# Walking a nanobody across the surface of IF-1

Target, translation initiation factor IF-1: MKGNRKRKRKDITRENTRQESLESTKDSAIRVPGIALESLPGNLFTVELTENGHKVVAYLAGKMMKHKIWVLPGDQVTVELSPYDLSRGRIIWRKPEK

Starting nanobody: QVQLVESGGGLVQAGGSLRLSCAASGRTDSIFLMGWFRQAPGKEREFVAVVFVGSGSTDYAHSVKGRFTISRDNAKNTVYLQMNSLKPEDTAVYYCAVALKDAPRLKWNYWGQGTQVTVSS

Structure prediction before any mutation:
């Protein structure tokens, strides 16, 4: 047996497990709107920035995972970019469903 | 092509204030971000502040928040950095940078030559 045990991750609502990294990102973050295009391994996404059409790679923020806010291709999102690498960021918000 | 010229640097005592200016010229109609970076001797360049040209939203490095204010002229081509409560650790060459919304890749496309700020204790 390959020991493929499914974890109960969705039953665990962890408060602020990434709070230190969120605070660090908040101090050096540039927030831009975008559209999620493609899901990548590891909760990464390709996001097209709506103001200029550039594509960046972004990961889903822990706060969104805590609140079970998932991102699908086509969703409108807000990405926090690093001022040291504008091509990479963190998804911090998704436009609510109608 | 965009040219950036910083000015306003100088020598100031700790606790003092300076205002830096960055004038952008050339193809300025597609500027998306304007920002300030700084580099002290023997250190890597670090982010200081940014303003979004369209919305006017701003962000700051933690080390300068509450002391520095970035702003942009109504003329749309000049950005300022008001630096208050200066400390010796603020001593650096300050660089203006811009990112263009229509460039092939999102990056800081153009940089100024830098202006020296020296804060004596």
């Amino acid at each position: 047996m390959k020991g493929n045990r499914k974890r109960k991750r969705k039953d665990i609502t962890r408060e602020n497990t990434r709070q230190e990294s969120l605070e660090s990102t908040k101090d050096s973050a540039i927030r831009v709107p975008g559209i999620a295009l493609e899901s990548l391994p590891g909760n990464l996404f390709t996001v097209e920035l709506t103001e200029n059409g550039h594509k960046v790679v972004a990961y889903l923020a822990g706060k969104m995972m805590k609140h079970k806010i998932w991102v699908l291709p086509g969703d409108q999102v807000t990405v926090e970019l690093s001022p040291y690498d504008l091509s990479r960021g963190r998804i911090i918000w998704r436009k609510p469903e109608k | 092509q965009v040219q950036l010229v910083e000015s306003g640097g100088g020598l100031v005592q700790a606790g003092g204030s300076l205002r830096l200016s960055c004038a952008a010229s050339g193809r300025t109609d597609s500027i998306f971000l304007m920002g300030w970076f700084r580099q002290a001797p023997g250190k890597e360049r670090e982010f200081v502040a940014v303003v979004f040209v369209g919305s006017g939203s701003t962000d700051y490095a933690h080390s300068v928040k509450g002391r520095f204010t970035i702003s942009r002229d109504n003329a749309k081509n000049t950005v300022y950095l008001q630096m208050n409560s200066l400390k010796p650790e603020d001593t650096a060459v300050y660089y203006c940078a811009v990112a263009l919304k229509d460039a092939p890749r999102l990056k800081w496309n153009y940089w100024g030559q830098g202006t020296q700020v020296t804060v004596s204790s």

IF-1 helps start protein synthesis on the small ribosomal subunit. The sequence shown may be one domain of it. Structures and binding outcomes alike are computed with a model, not measured, so whether any of these designs really binds is unknown. Residue numbers simply count along each chain.

The site combines greasy strand residues (the target's Ile30, Val32, Leu49, Val56 and Leu81) with loops carrying Leu86, Pro83 and Tyr84. Charged and polar groups sit among them, notably Arg31, Glu51, Asn52 and His54. In the starting model, the nanobody's framework residues Phe37 and Phe47 cover Pro83 and Tyr84, CDR1 and CDR2 lie over the strands, and CDR3 reaches His54 and Leu86. Each trial below changes the best design so far, called the incumbent.

## 1. Trial 1: F32W and R105V

Phe32, in the nanobody's CDR1, lies against the target's Val32 and Glu51. Arg105, in CDR3, only grazes His54. The first mutation enlarges an aromatic ring, and the second swaps a charged chain for a small greasy one.

The pair is predicted to improve binding, and both mutations carry forward. Trp32 now contacts Leu49 and Asn52 and hydrogen-bonds to Glu51, while Val105 has no steady contact. A likely contributor is that tryptophan, unlike phenylalanine, can form a side-chain hydrogen bond, though the trial doesn't separate the two changes.

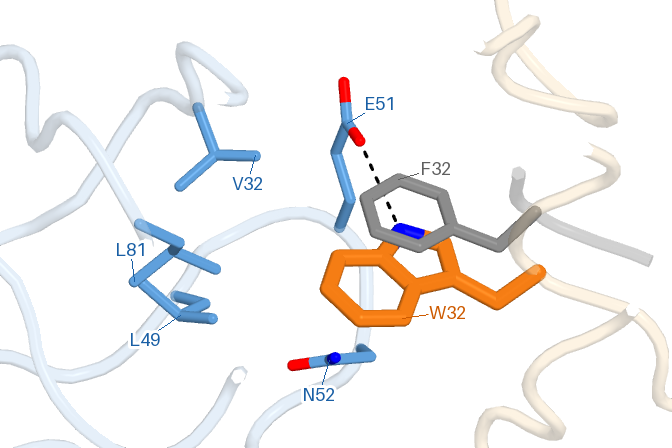
F32W, with the old side chain in gray, the new one in orange and the target's Val32, Leu49, Glu51, Asn52 and Leu81 in blue. The close-ups each come from a single predicted structure, whose polar contacts are dashed; the text goes by what most predictions agree on, which may be fewer bonds.

## 2. Trial 2: S55W and W108F

Ser55, in CDR2, lightly touches the target's Glu51. Trp108, in CDR3, packs against Ile30 and Leu86, and its side chain hydrogen-bonds to the backbone of Pro83. One mutation adds a large ring; the other trims one.

Together they rank worse, and the incumbent stays. Trp55 does gain contacts with Pro33 and Glu51, including a hydrogen bond. Phe108 still packs on Ile30 and Leu86, and now on Pro83, but it cannot make the lost hydrogen bond, which may be part of the cost. Trp32's bond to Glu51 also disappears.

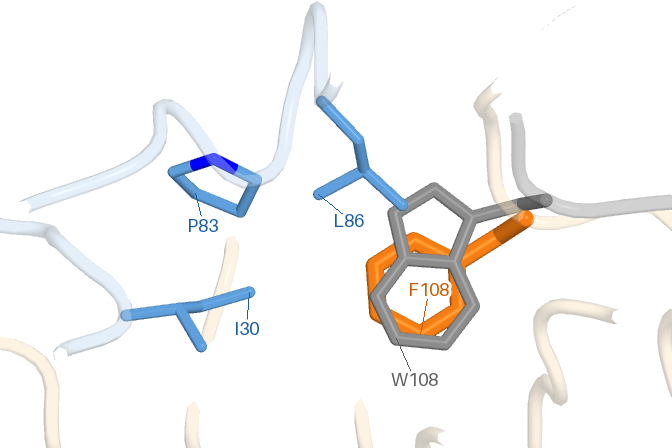
W108F beside the target's Ile30, Pro83 and Leu86.

## 3. Trial 3: K101G and A103V

Both positions are in CDR3, and both hydrogen-bond to the target's His54 through their backbones. K101G removes a long charged side chain, while A103V slightly enlarges a small one.

The pair is predicted to be tolerated, ranking about level with the incumbent, which stays. Both backbone bonds to His54 persist. That probably explains the small effect, since a backbone bond need not depend on the side chain. Trp108 loses its packing on Ile30, without a clear penalty.

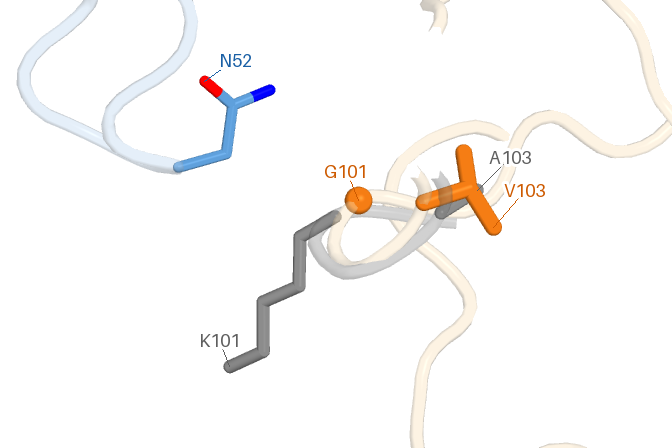
K101G and A103V, with the target's Asn52.

## 4. Trial 4: L33F and N109Q

Leu33, in CDR1, sits near the target's Leu86 with only light contact in the incumbent's model. Asn109, late in CDR3, has no steady contact with the target. L33F brings in an aromatic ring; N109Q lengthens a polar chain.

Predicted binding is stronger, so Phe33 and Gln109 join the incumbent. Phe33 packs on Ile30 and Leu86, a reasonable gain for a larger greasy side chain on a greasy patch. Gln109 still touches nothing steadily, so its share remains unknown. Nearby, the nanobody's Asp59 forms a salt bridge with the target's Arg31.

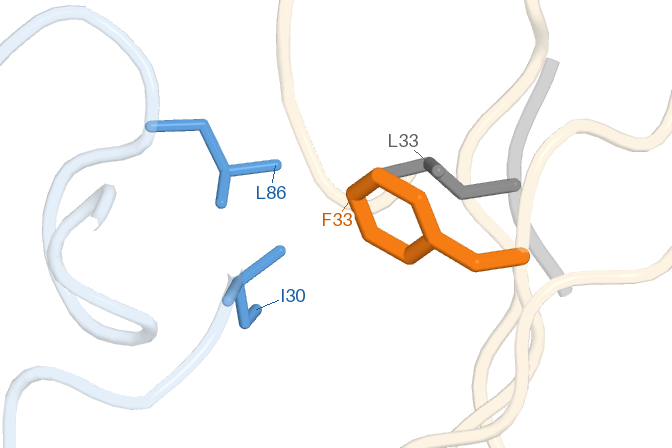
L33F facing the target's Ile30 and Leu86.

## 5. Trial 5: F52L and L106A

Phe52, in CDR2, packs on the target's Ile30 and Val32. Leu106, in CDR3, packs on His54 and Leu86. Both mutations make a greasy side chain smaller.

The combination is predicted to impair binding, and the incumbent stays. Leu52 merely brushes Arg31, and Ala106 keeps Leu86 but loses His54. The smaller side chains probably leave less greasy contact, though the result cannot be assigned to either one. The salt bridge between Asp59 and Arg31 is also lost.

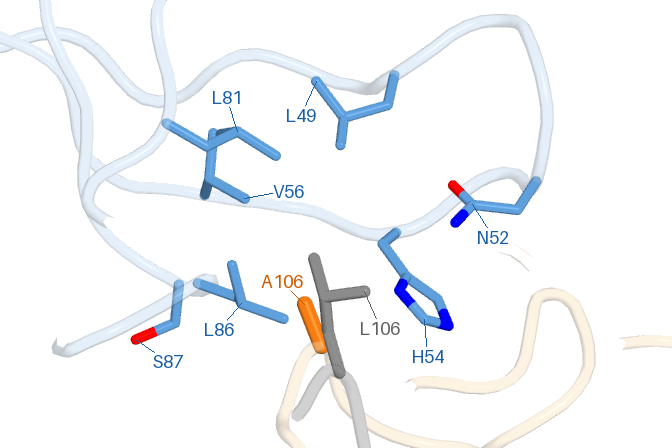
L106A among the target's Leu49, Asn52, His54, Val56, Leu81, Leu86 and Ser87.

## 6. Trial 6: W32F and V105K

Trp32 packs on the target's Val32, Glu51 and Asn52 and hydrogen-bonds to Glu51. Val105 only skims His54. W32F restores the starting residue at 32, while V105K puts a positive charge at 105.

This pair ranks far worse, leaving the incumbent in place. Phe32 keeps its packing on Glu51 and Asn52 but loses the hydrogen bond, which its side chain cannot make. That loss may matter, but Lys105 changes too, still with only slight contact to His54.

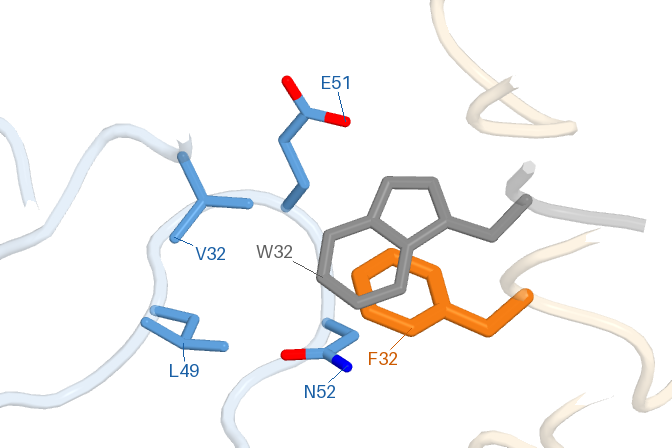
W32F near the target's Val32, Leu49, Glu51 and Asn52.

## 7. Trial 7: D59N and K101R

Asp59, at the end of CDR2, packs on the target's Ala29 and forms a salt bridge with Arg31. Lys101 packs on Glu51. D59N removes a negative charge but keeps a similar size; K101R keeps a positive charge on a bulkier chain.

The changes are predicted to be harmless, with no clear difference in rank, and the incumbent stays. Asn59 loses the salt bridge, yet its side chain hydrogen-bonds to the backbone of Ala29, which may compensate. Arg101 makes only passing contact with Glu51, Asn52 and His54.

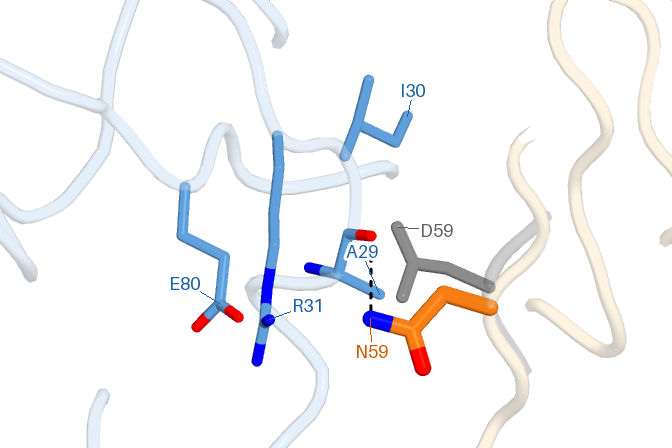
D59N with the target's Ala29, Ile30, Arg31 and Glu80.

## 8. Trial 8: F33W and K101V

Phe33 packs on the target's Ile30 and Leu86, and Lys101 on Glu51. F33W offers a still larger aromatic ring; K101V replaces a charged chain with a short greasy one.

The pair is predicted to be highly damaging, so the incumbent stays. Trp33 actually touches more of the target, adding Val32 and Leu81, and Val101 packs on Asn52. Elsewhere, Trp32 loses its hydrogen bond to Glu51 and Phe52 its packing on Ile30. The larger ring may disturb its neighbors, but the contacts do not settle the cause.

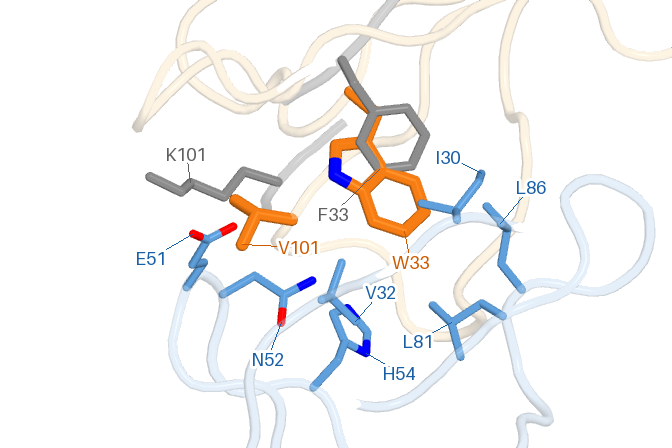
F33W and K101V with the target's Ile30, Val32, Glu51, Asn52, His54, Leu81 and Leu86.

## 9. Trial 9: W32F and V105E

W32F appears again, against the same Trp32 contacts with the target's Val32, Glu51 and Asn52. This time its partner gives position 105, near His54, a negative charge.

Predicted binding is much weaker, and the incumbent stays. Phe32 again packs on Glu51 and Asn52 without the hydrogen bond, and Glu105 barely meets His54. The drop occurs with either charge at 105, which fits a cost from losing Trp32, but no trial tests W32F alone.

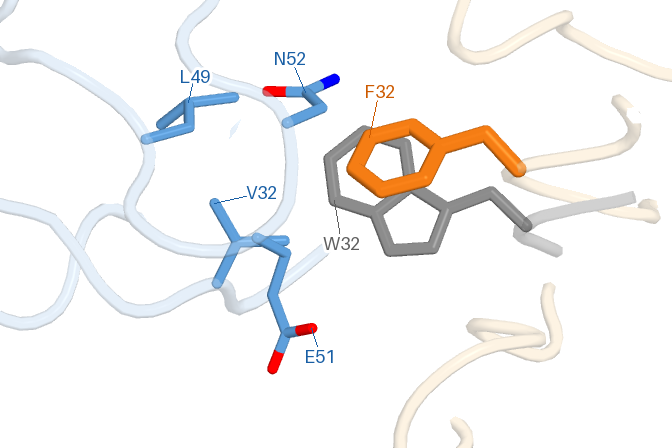
W32F, again with the target's Val32, Leu49, Glu51 and Asn52.

## 10. Trial 10: F33W and A103L

F33W also returns, replacing a ring that packs on the target's Ile30 and Leu86. Ala103, whose backbone bonds to His54, becomes the bulkier leucine.

Together the mutations are predicted to be very harmful; the incumbent stays. Trp33 again gains Val32 and Leu81, and Leu103 keeps the backbone bond. Phe37 loses its packing on Pro83. Extra contact at 33 evidently does not guarantee a better prediction, and the listed contacts do not explain so large a drop.

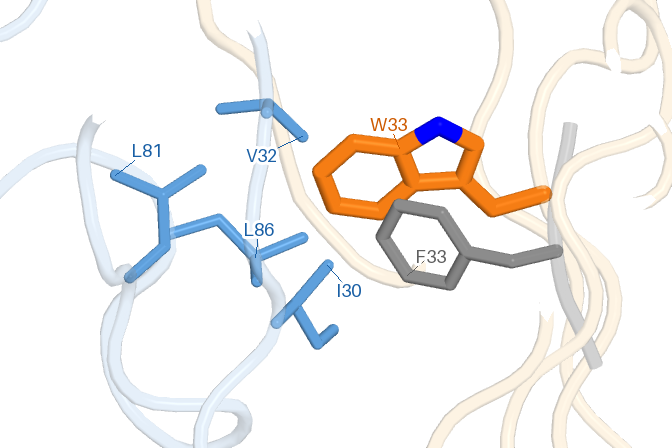
F33W against the target's Ile30, Val32, Leu81 and Leu86.

## 11. Trial 11: D59R and K101T

Asp59 pairs with the target's Arg31 and packs on Ala29, while Lys101 packs on Glu51. D59R reverses the charge at 59; K101T shortens and neutralizes the side chain at 101.

The pair ranks worse than the incumbent, which stays. Arg59 packs on Arg31, placing like charges close together, and this repulsion is a plausible reason. Thr101 only glances off Asn52 and His54, so its part is uncertain.

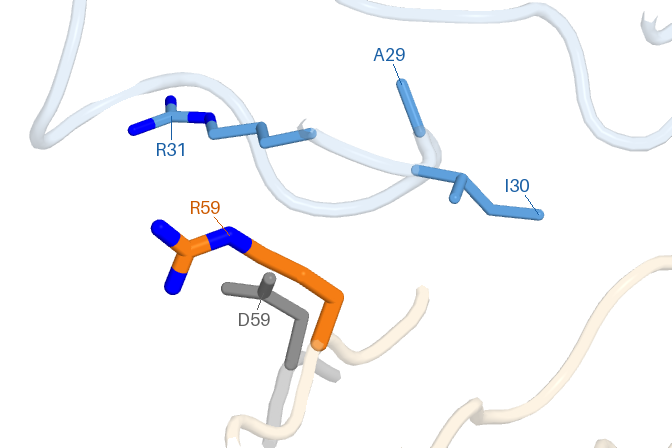
D59R beside the target's Ala29, Ile30 and Arg31.

## 12. Trial 12: V50Y and L106N

Val50, in CDR2, packs on the target's Ile30. Leu106 packs on His54 and Leu86. V50Y brings in a large aromatic ring with a hydroxyl; L106N replaces a greasy side chain with a polar one.

Binding is predicted to be severely impaired, and the incumbent stays. Tyr50 still packs on Ile30, while Asn106 keeps both neighbors and adds hydrogen bonds to Asn52 and His54. Polar asparagine may suit greasy Leu86 poorly, but V50Y could equally be responsible.

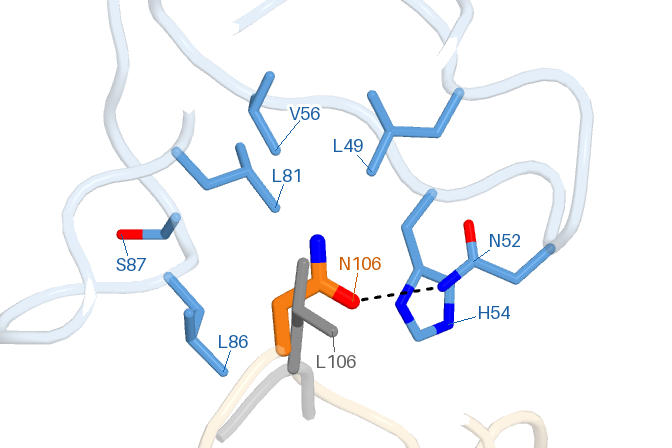
L106N with the target's Leu49, Asn52, His54, Val56, Leu81, Leu86 and Ser87.

## 13. Trial 13: K107G and W108F

Lys107, in CDR3, lightly touches the target's Leu86. Next to it, Trp108 packs on Ile30 and Leu86 and hydrogen-bonds to the backbone of Pro83. K107G removes a side chain entirely; W108F returns with this new partner.

The pair ranks far worse, and the incumbent stays. Phe108 packs on Ile30, Pro83 and Leu86 but again lacks the hydrogen bond, a likely contributor. Glycine may also loosen the loop, so the blame cannot be divided.

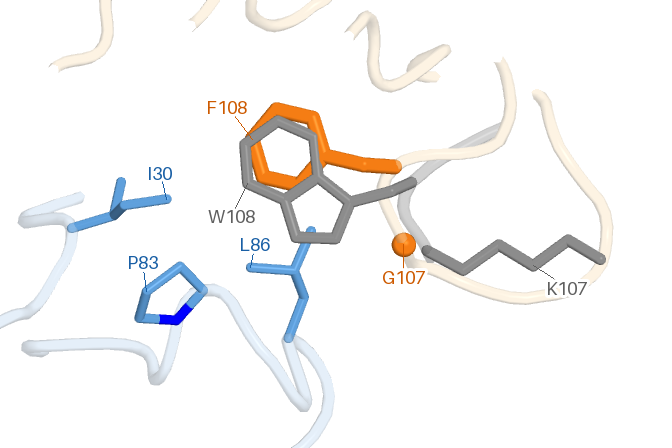
W108F and K107G near the target's Ile30, Pro83 and Leu86.

## 14. Trial 14: F33L and F52L

Phe33 packs on the target's Ile30 and Leu86, and Phe52 on Ile30 and Val32. Both become leucine, which is greasy but smaller and not aromatic. At 33, this restores the starting residue.

The double mutation is predicted to be advantageous, and both leucines enter the incumbent. Leu33 keeps Leu86 and Leu52 keeps Val32, while Phe47 and Asp59 now pack on Ile30 and Trp32 on Leu81. Smaller side chains may let these neighbors settle closer, though the contacts alone don't prove it.

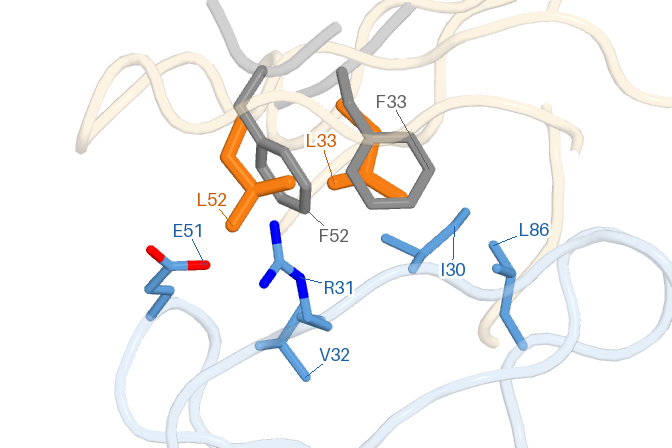
F52L and F33L with the target's Ile30, Arg31, Val32, Glu51 and Leu86.

## 15. Trial 15: L52F and L106R

Leu52 packs on the target's Val32, and Leu106 on His54 and Leu86. L52F restores the starting ring, while L106R introduces a long positive chain.

Predicted binding is far weaker, and the incumbent stays. Phe52 regains Ile30, and Arg106 forms a salt bridge with Asp85, but the greasy packing of Leu106 is gone. The new charge pair probably does not repay that loss. Trp32's hydrogen bond and Asp59's salt bridge vanish as well.

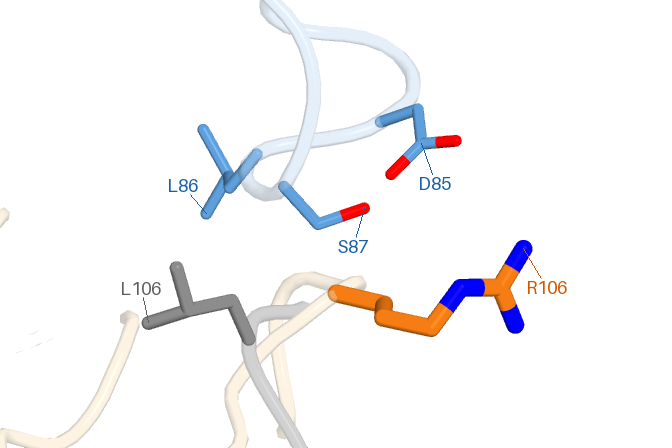
L106R near the target's Asp85, Leu86 and Ser87, with the old binder laid onto the new pose.

## 16. Trial 16: L52W and P104Q

Leu52 packs on the target's Val32, and Pro104, in CDR3, barely reaches His54. L52W installs a large ring; P104Q exchanges a rigid residue for a flexible polar one.

The pair is predicted to be strongly damaging, so the incumbent stays. Trp52 touches Ile30, Arg31 and Val32, but Trp32 loses Leu81, and Phe47 and Asp59 lose Ile30. The bulk at 52 may displace these neighbors, although P104Q could contribute too.

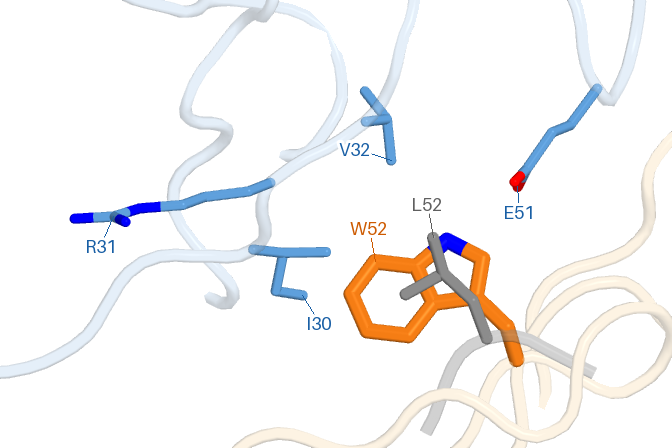
L52W with the target's Ile30, Arg31, Val32 and Glu51.

## The final design

The best design is the incumbent from Trial 14. It differs from the start by F32W, F52L, R105V and N109Q, with leucine back at 33, and is predicted to bind far better than the start.

Final nanobody: QVQLVESGGGLVQAGGSLRLSCAASGRTDSIWLMGWFRQAPGKEREFVAVVLVGSGSTDYAHSVKGRFTISRDNAKNTVYLQMNSLKPEDTAVYYCAVALKDAPVLKWQYWGQGTQVTVSS

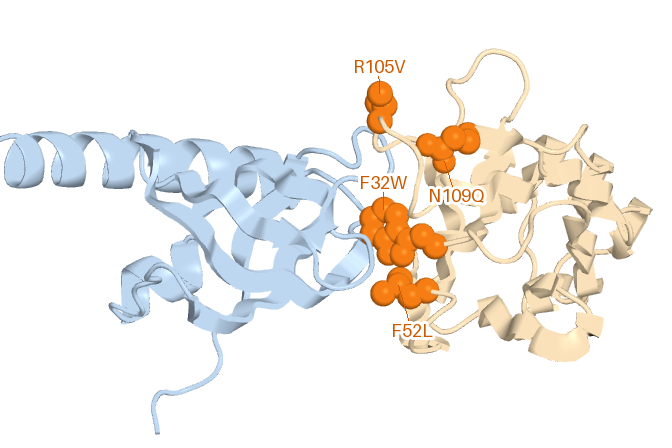
The whole final complex, with the target in pale blue, the nanobody in pale orange and the side chains that differ from the start as orange spheres.

## What this target wants from a binder

The predictions favor tryptophan at 32, where it can pack on the target and hydrogen-bond to Glu51. Both returns to phenylalanine rank far worse, though each comes with a charge at 105. Tryptophan also looks preferable at 108, where it joins greasy packing to a bond with Pro83's backbone; both phenylalanine trials there carry a second mutation.

At 106, a leucine-sized greasy side chain seems best against His54 and Leu86. Alanine, asparagine and arginine all appear in weaker designs, never alone. Positions 33 and 52 favor modest greasy side chains in the final setting, and tryptophan is best avoided at both. Phenylalanine at 33 does accompany one improvement, so the preference there depends on context.

At 59, a negative charge suits the target's Arg31; neutral asparagine is tolerated, while arginine is a poor prospect. Position 101 is more forgiving, accepting glycine or arginine in tolerated pairs, and 103 accepts valine in one of them. The wider lesson is that more contacts do not ensure stronger predicted binding: size, charge and the neighbors' contacts have to fit together.